Designing a minibinder against a Crp/Fnr family regulator

The target, a Crp/Fnr family transcriptional regulator from Sphingomonadales (possibly one domain of it): MIKRLDSRSPLSEADKLALLSVQHSVRKVPAGAHLVRDGEPPEQCALLLSGYAYRYKITGEGARQIVSLHMAGEFVDLQNSFLQVSDHSVQTLTEADVAFVPMQAIREITLSNPSIARALWVDTLVDSSIFREWVVNVGRRDSRTRVAHILCEFSLRLEAAGLAKDHRYELPMTQEQLADAVGLTSVHVNRVLRQLGEEGLISRDRRSITIEDWQRLREAGDFNERYLHHDFVAAARN

The starting binder, 70 residues long: GKTIPELQEEMVRALVRDDDDRAYELLLQILDLAERQGRPKEADRAISLFYLFYGGEYYDEFKPWLDRRR

Structure prediction before any mutation:
Amino acid sequence: MIKRLDSRSPLSEADKLALLSVQHSVRKVPAGAHLVRDGEPPEQCALLLSGYAYRYKITGEGARQIVSLHMAGEFVDLQNSFLQVSDHSVQTLTEADVAFVPMQAIREITLSNPSIARALWVDTLVDSSIFREWVVNVGRRDSRTRVAHILCEFSLRLEAAGLAKDHRYELPMTQEQLADAVGLTSVHVNRVLRQLGEEGLISRDRRSITIEDWQRLREAGDFNERYLHHDFVAAARN
Amino acid sequence: GKTIPELQEEMVRALVRDDDDRAYELLLQILDLAERQGRPKEADRAISLFYLFYGGEYYDEFKPWLDRRR
């Protein structure tokens, strides 16, 4: 969390110490558990220390749309520190270690430390930037491009979080969950993944993904990493 | 020698100064001392602070240790 915030909005030593002193409790949460339920007024903000979670909404007809992925170092519901009720649900994809921070503690530290308030705001702005890219992806890109794009995004985000290297990572979603993220069927996602593999762009072993040709997959996915607002470790590779 | 609270204070100072190698070295000293003194809660607290700062970067390294304690 602190290193992630500092990378985009500088924090002083005093700010970092204040964040390390914030009241929190850590719990191990099972896979499939809800951290946030749509319509509930949460009292605690969840920070992922390990594992993965996703945000989703359900249409009136019962279809699930996954609207974001979250990983270690990320708050999954920071907006609830200031909004009255959640407008979406958050569920763990894996077993996770989660730090629960009282919403009041978040509000208090933003009043006492303006640089922390700015860093948390920047974090939500980056989150918003990623949401916009996902809207473009599902709204205007074709099926092959959608899947290639999200594989590139996952690679860079996982590397920035220290969870992957050399464009190799465990896919944090099942094919069914990935389908709900890109607005396709599970069968269609599987077909696109096979096609990308046959083209030599990726290789797969169960949930493990290796991007064999970054430049070609990037082009196939219409991928420009600028919306991620990272320290440019991935940009320096090309 | 230094107490666990003293080592934890030094670790926090190393963390806030971005001295990753020193912070990690101090964490290992805390874990060793907590094991020898039978103080697993102090070890868990130190790891929690480390994870709060870095997140996933060190999780796989310390997961076996946490699983033995839980």
């Amino acid at each position: 969390m602190i290193k992630r915030l500092d990378s985009r909005s500088p924090l002083s030593e005093a700010d970092k110490l204040a964040l390390l002193s914030v009241q929190h409790s850590v719990r191990k949460v099972p896979a499939g558990a809800h951290l946030v339920r749509d319509g509930e007024p949460p009292e605690q903000c969840a920070l992922l220390l390990s594992g993965y979670a996703y945000r989703y909404k359900i249409t009136g007809e019962g279809a699930r749309q996954i609207v974001s992925l979250h990983m270690a170092g990320e708050f999954v519901d920071l907006q609830n520190s200031f909004l009255q009720v959640s407008d979406h649900s958050v569920q763990t994809l894996t077993e996770a270690d989660v730090a629960f921070v009282p919403m009041q503690a978040i509000r208090e530290i933003t009043l006492s430390n303006p640089s922390i308030a700015r860093a948390l705001w920047v974090d939500t702005l980056v989150d918003s930037s990623i949401f916009r890219e996902w809207v473009v992806n599902v709204g205007r890109r074709d099926s092959r491009t959608r899947v290639a794009h999200i594989l590139c995004e996952f690679s860079l985000r996982l590397e920035a979080a220290g969870l992957a290297k050399d464009h190799r990572y465990e896919l944090p979603m099942t094919q069914e969950q990935l389908a709900d993220a890109v607005g396709l069927t599970s069968v269609h996602v599987n077909r696109v993944l096979r096609q990308l593999g046959e083209e030599g762009l990726i290789s797969r072993d169960r949930r493990s993904i290796t991007i064999e040709d970054w430049q070609r997959l990037r082009e196939a996915g219409d991928f420009n990493e600028r919306y991620l607002h990272h320290d440019f470790v991935a940009a320096a590779r090309n | 020698g230094k107490t666990i609270p003293e080592l934890q204070e030094e670790m926090v100072r190393a963390l806030v100064r971005d001295d990753d190698d020193r912070a990690y070295e101090l964490l290992l000293q805390i874990l060793d001392l907590a094991e020898r003194q039978g103080r697993p809660k102090e070890a868990d607290r130190a790891i929690s602070l480390f994870y709060l700062f870095y997140g996933g970067e060190y999780y796989d390294e310390f997961k076996p240790w946490l699983d033995r304690r839980r």

The site spans helices, strands and loops of the target. At one end, Ile2, Leu17 and Leu20 offer nonpolar surface among the charges of Lys3, Glu13 and Lys16. The binder meets this region with Val16 of helix 1, Asp18 of the next loop, and residues 52 to 54 of helix 3. Binder helices 3 and 4 also reach the target's Leu49, Ser50, Lys28 and Asp97.

All structures here are computed, and whether a substitution helps or harms binding is a prediction that no measurement has checked. Each mutant is compared with the parent, meaning the best design up to that point.

1. L52I, in binder helix 3, is computed to be favorable. Leucine packs against the target's Met1 and Leu20 and makes a backbone hydrogen bond with Met1. Isoleucine rests on Ile2 and His24 instead, and the backbone bonding extends to Ile2. Its branch near the main chain may suit this close pairing of backbones. The gain comes even though the binder's Val16, Asp20 and Ser48 lose polar contacts with the target's Lys16, Lys3 and His24, respectively. This mutant becomes the parent.

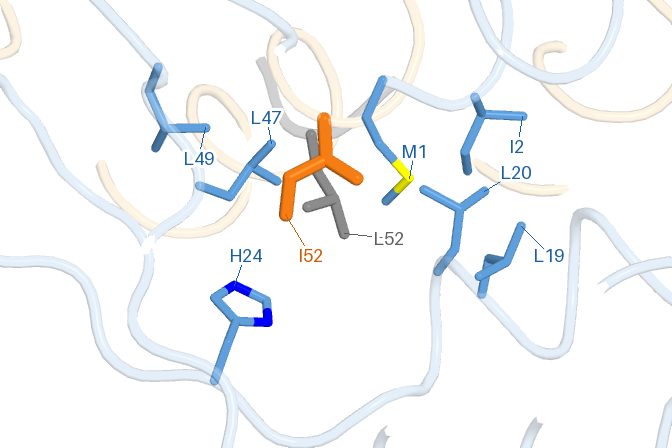
L52I, with the old side chain in gray, the new one in orange, and target residues including Met1, Ile2, Leu20 and His24 in blue. Each close-up shows one of several predicted models, with close polar atoms joined by dashes; a bond that most other predictions lack is treated as absent in the text.

2. With L15E, in helix 1, predicted affinity decreases. Both side chains only graze the target's Leu20. Elsewhere, the binder's Asp20 regains its salt bridge to Lys3 and Glu57 gains a backbone hydrogen bond to the target's Ala161, so the contacts do not explain the loss. A carboxylate may be costly beside nonpolar surface. Leu15 stays.

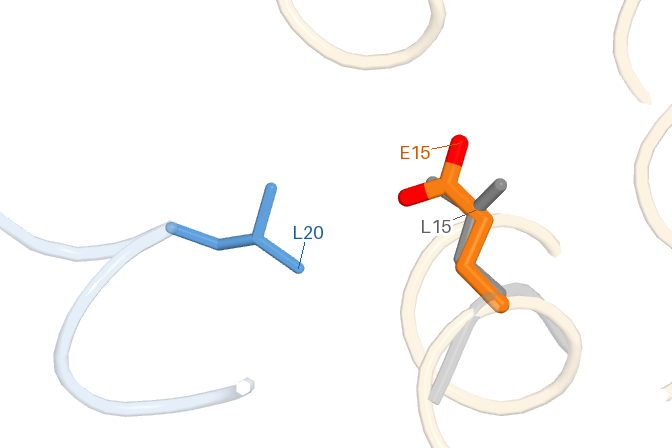
L15E beside the target's Leu20.

3. Y54R, in helix 3, gives a poorer predicted binder. Tyrosine lies against the target's Lys3, a natural pairing because a ring can cover the methylene groups of a lysine. Arginine still packs there but brings one positive charge close to another, and the binder's Asp18 loses its salt bridge to the target's Lys16. Both repulsion and the missing ring could contribute. The parent is kept.

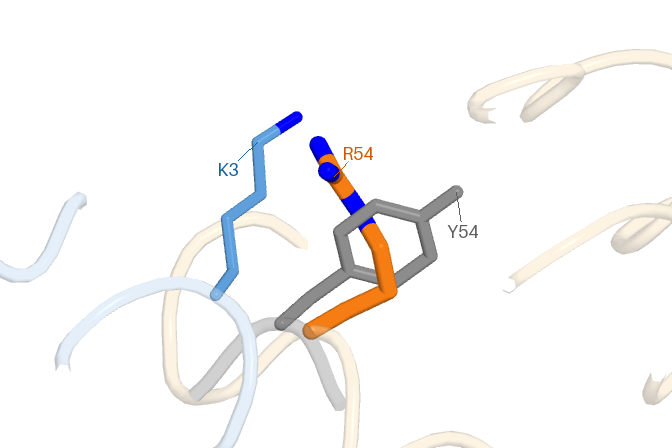
Y54R beside the target's Lys3.

4. D18F, in the loop after helix 1, comes out behind in the prediction. In the parent, aspartate forms salt bridges with the target's Lys3 and Lys16. Phenylalanine can only pack on Lys16, and the binder's Phe53 also loses touch with Lys3. Nonpolar contact seems a poor exchange for charge pairing between these lysines, and Asp18 is retained.

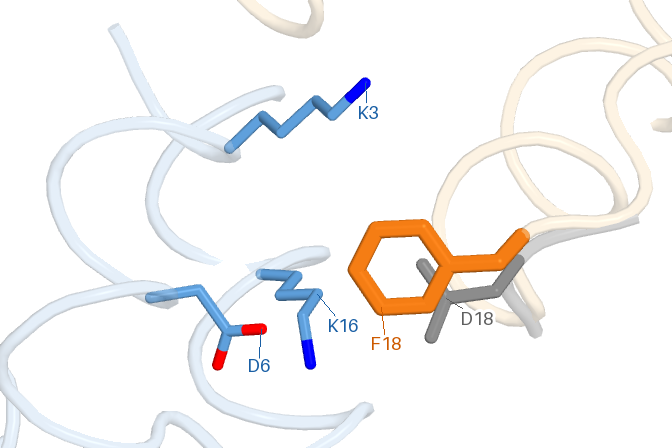
D18F with the target's Lys3, Asp6 and Lys16.

5. Y51E, in helix 3, leaves predicted affinity about where it was. Glutamate packs on the target's Leu49 as tyrosine does, presumably through its methylene groups. The binder loses the contact of Phe53 with Lys3 and the salt bridge of Asp67 with Lys28, at no evident net cost. The ring appears dispensable here, but with nothing gained the parent stands.

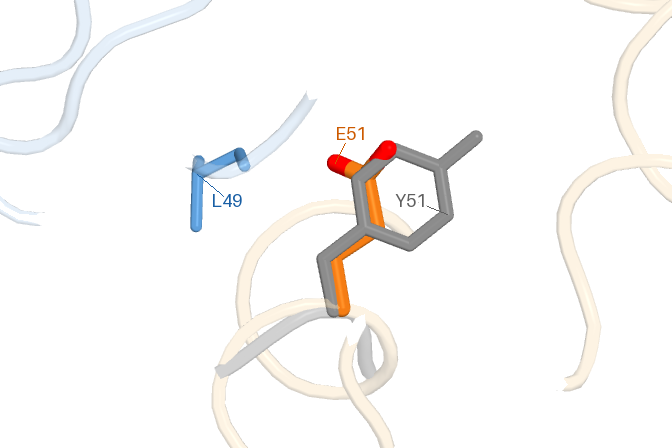
Y51E beside the target's Leu49.

6. F53Y, also in helix 3, is computed to be neutral. Phenylalanine packs among the target's Ile2, Lys3, Lys16 and Leu20. Tyrosine keeps Ile2, Leu20 and the backbone hydrogen bond to Lys3, but trades packing on the lysines for a hydrogen bond to Lys16. The binder's Ser48 also recovers its bond to His24. The polar gains may simply balance the lost packing, and Phe53 stays.

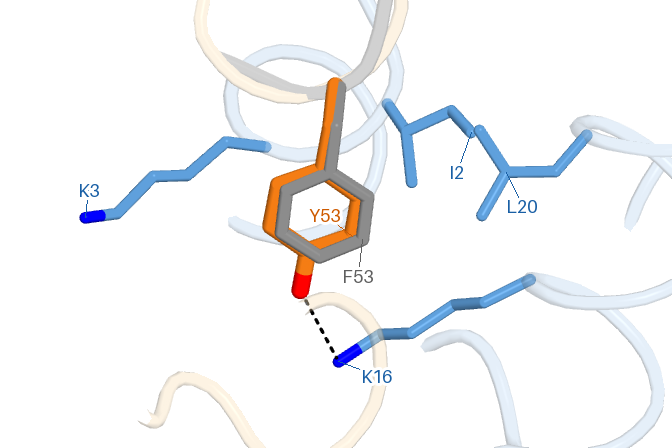
F53Y among the target's Ile2, Lys3, Lys16 and Leu20.

7. With V16N, in helix 1, the modelled interface deteriorates sharply. Valine sits against the target's Leu17 and the side chains of Glu13 and Lys16. The mutant cannot be placed on the target with confidence, so there are no new contacts to interpret. A polar amide is plausibly a bad replacement for this small hydrophobic anchor. The substitution is dropped.

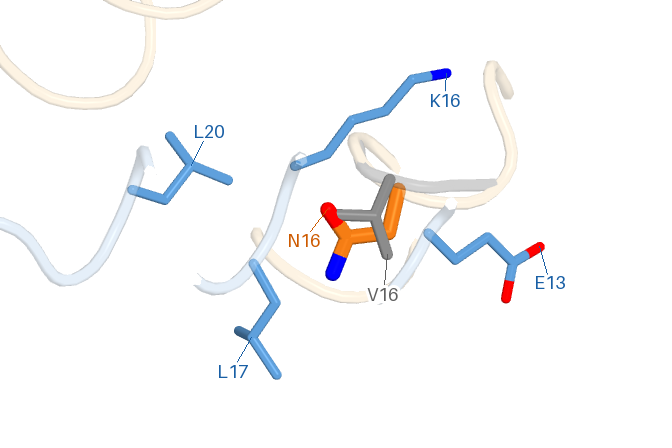
V16N with the target's Glu13, Lys16, Leu17 and Leu20.

8. Y59Q, in helix 4, increases predicted affinity. In the parent, tyrosine simply packs on the target's Ser50. Glutamine preserves that contact and adds a hydrogen bond to the backbone of Leu49. A slender, flexible amide can probably reach a main-chain group in this target loop that the rigid ring cannot. The new parent carries L52I and Y59Q.

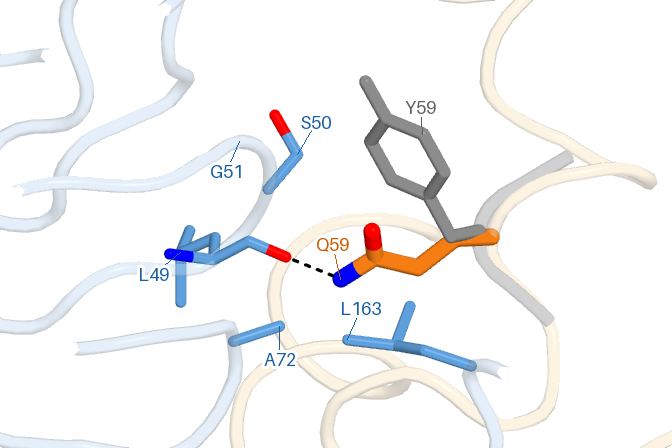
Y59Q with the target's Leu49, Ser50, Gly51, Ala72 and Leu163.

9. Y51L comes out level with the parent in the prediction. Leucine takes over the packing on the target's Leu49, and the binder's Ile52 picks up a contact with Leu47. Aromatic, acidic and aliphatic side chains have now fared alike at position 51, which suggests that it asks for little beyond some contact with Leu49. Tyr51 remains.

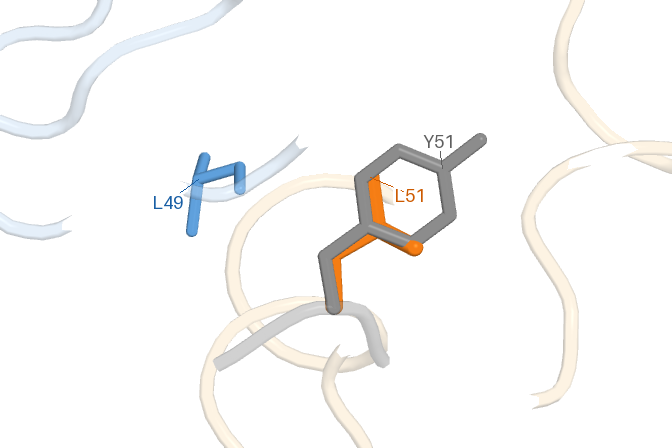
Y51L beside the target's Leu49.

10. V16N, now made in the parent that carries Gln59, is computed to be strongly unfavorable. This time the contacts can be read: asparagine still lies against the target's Glu13 and Lys16 but no longer reaches Leu17. It also makes no hydrogen bond to the target that could repay the cost of shielding its amide from water. Both parents thus point to a need for nonpolar packing here, and Val16 is kept.

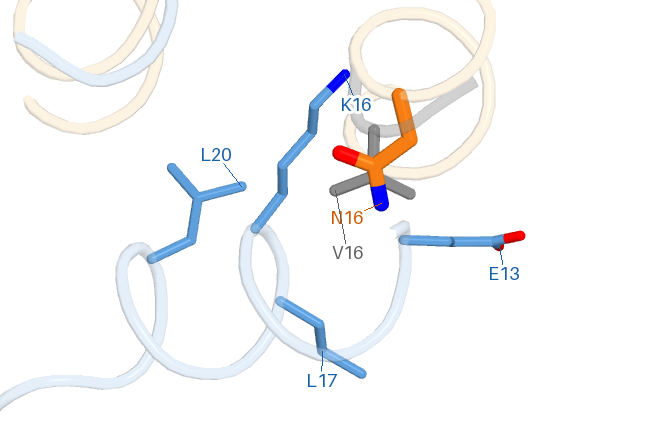
V16N in the Gln59 parent, with the target's Glu13, Lys16, Leu17 and Leu20.

11. Q59E makes a much poorer predicted binder. Glutamate has nearly the shape of glutamine and still packs on the target's Ser50, but the hydrogen bond to the Leu49 backbone disappears. The binder's Leu15 also loses its packing on Leu20. An amide can donate a hydrogen bond to a backbone carbonyl, whereas a carboxylate cannot. Since tyrosine also lacks that bond, the size of the loss may reflect the added charge as well. Gln59 stays.

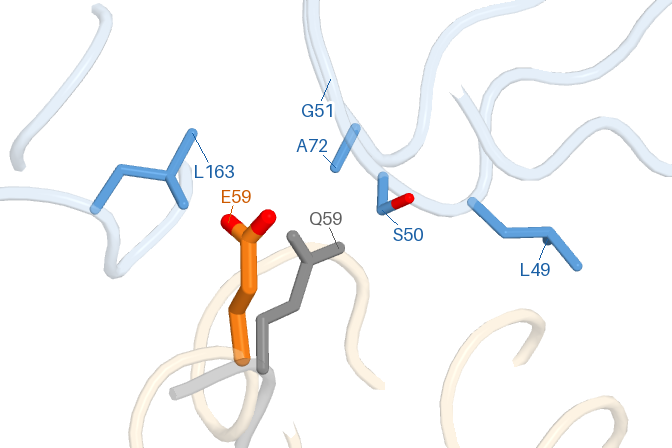
Q59E with the target's Leu49, Ser50, Gly51, Ala72 and Leu163.

12. Y54Q falls far behind in the prediction. Glutamine still touches the target's Lys3, while the binder's Asp20 gains a salt bridge to that lysine and Leu15 slips off Leu20. These shifts hardly account for so large a drop. Because an uncharged replacement also fares badly, repulsion cannot be the whole story at position 54, and loss of the ring is the likelier common cause. The parent is unchanged.

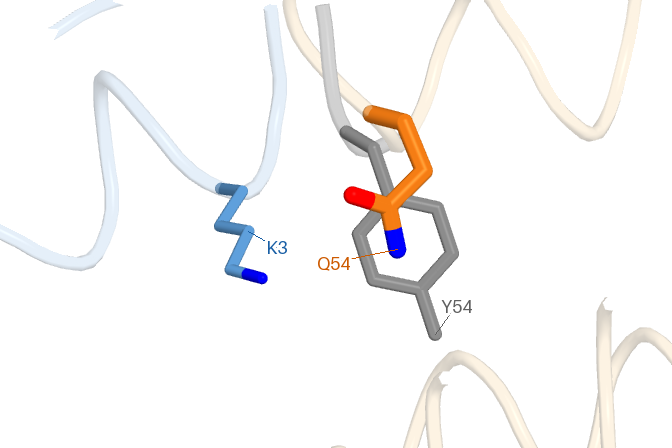
Y54Q beside the target's Lys3.

13. For Y54F, predicted affinity holds about steady. Phenylalanine packs on the target's Lys3 as tyrosine does, and the binder's Asp20 again pairs with that lysine. Removing only the hydroxyl has little effect, whereas both replacements without a ring are predicted to be weaker. The aromatic surface therefore seems to be what counts. Tyr54 is retained.

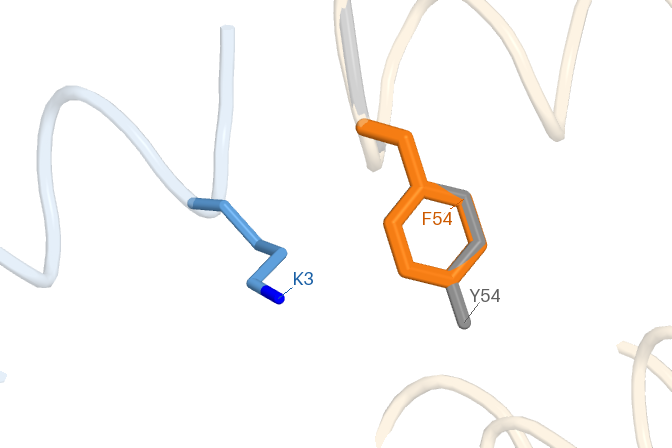
Y54F beside the target's Lys3.

14. With S48H, in helix 3, the modelled interface improves. Serine is too short to do more than brush the target's Val26 and Leu49. Histidine packs on both and forms a hydrogen bond with Asp97. Its ring offers a flat face for the nonpolar side chains and nitrogens for polar partners, which probably suits this mixed patch. The substitution joins L52I and Y59Q in the parent.

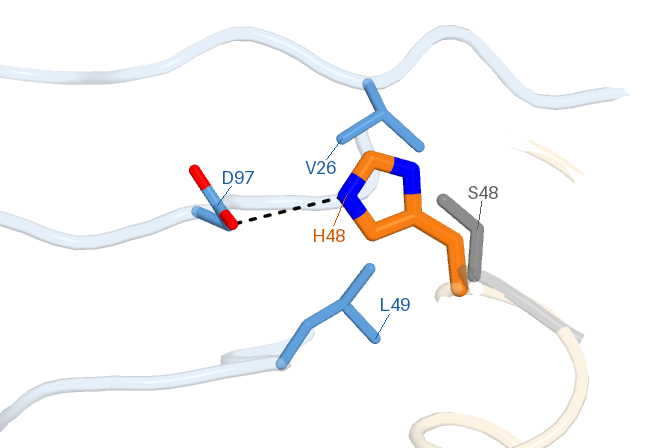
S48H with the target's Val26, Leu49 and Asp97.

15. E57P, in the loop between helices 3 and 4, is neither a better nor a poorer predicted binder. Glutamate makes only glancing contact with the target's Ala161 and Gly162, while proline packs on Gly162. The binder's Asp18 gains a salt bridge to Lys3, but His48 loses its hydrogen bond to Asp97. These changes may cancel, and the substitution is not carried forward.

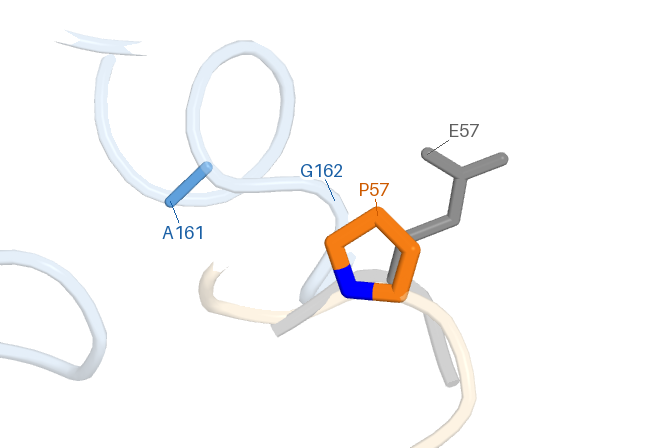
E57P beside the target's Ala161 and Gly162.

The best design is mutant 14, which combines S48H, L52I and Y59Q. It is a far better predicted binder than the starting design, and its interface is modelled with confidence.

Its sequence: GKTIPELQEEMVRALVRDDDDRAYELLLQILDLAERQGRPKEADRAIHLFYIFYGGEYQDEFKPWLDRRR

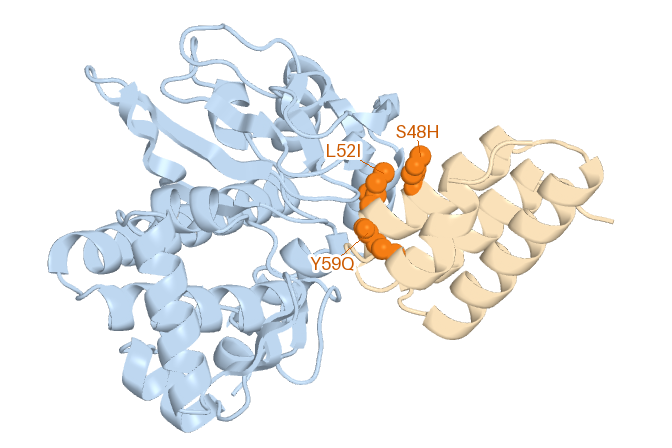
The final complex, with the target in pale blue, the binder in pale orange, and the side chains that differ from the start as orange spheres.

Around the target's N-terminal region, the predictions favor nonpolar packing supported by backbone hydrogen bonds and charge pairing. That means valine at binder position 16 against Leu17, and isoleucine at 52, where the main chain pairs with Met1 and Ile2. Phenylalanine and tyrosine serve equally at 53, over Ile2 and Leu20, and at 54, against Lys3. Aspartate at 18 complements the target's lysines, and leucine at 15 suits Leu20.

Around the target's Leu49, the predictions favor side chains that both pack and hydrogen-bond: histidine at 48, reaching Val26 and Asp97, and glutamine at 59, reaching the Leu49 backbone. Positions 51 and 57 tolerate the replacements tried. The changes predicted to weaken binding, and so to be avoided, are asparagine at 16, loss of the ring at 54, glutamate at 59 or 15, and phenylalanine in place of the acid at 18.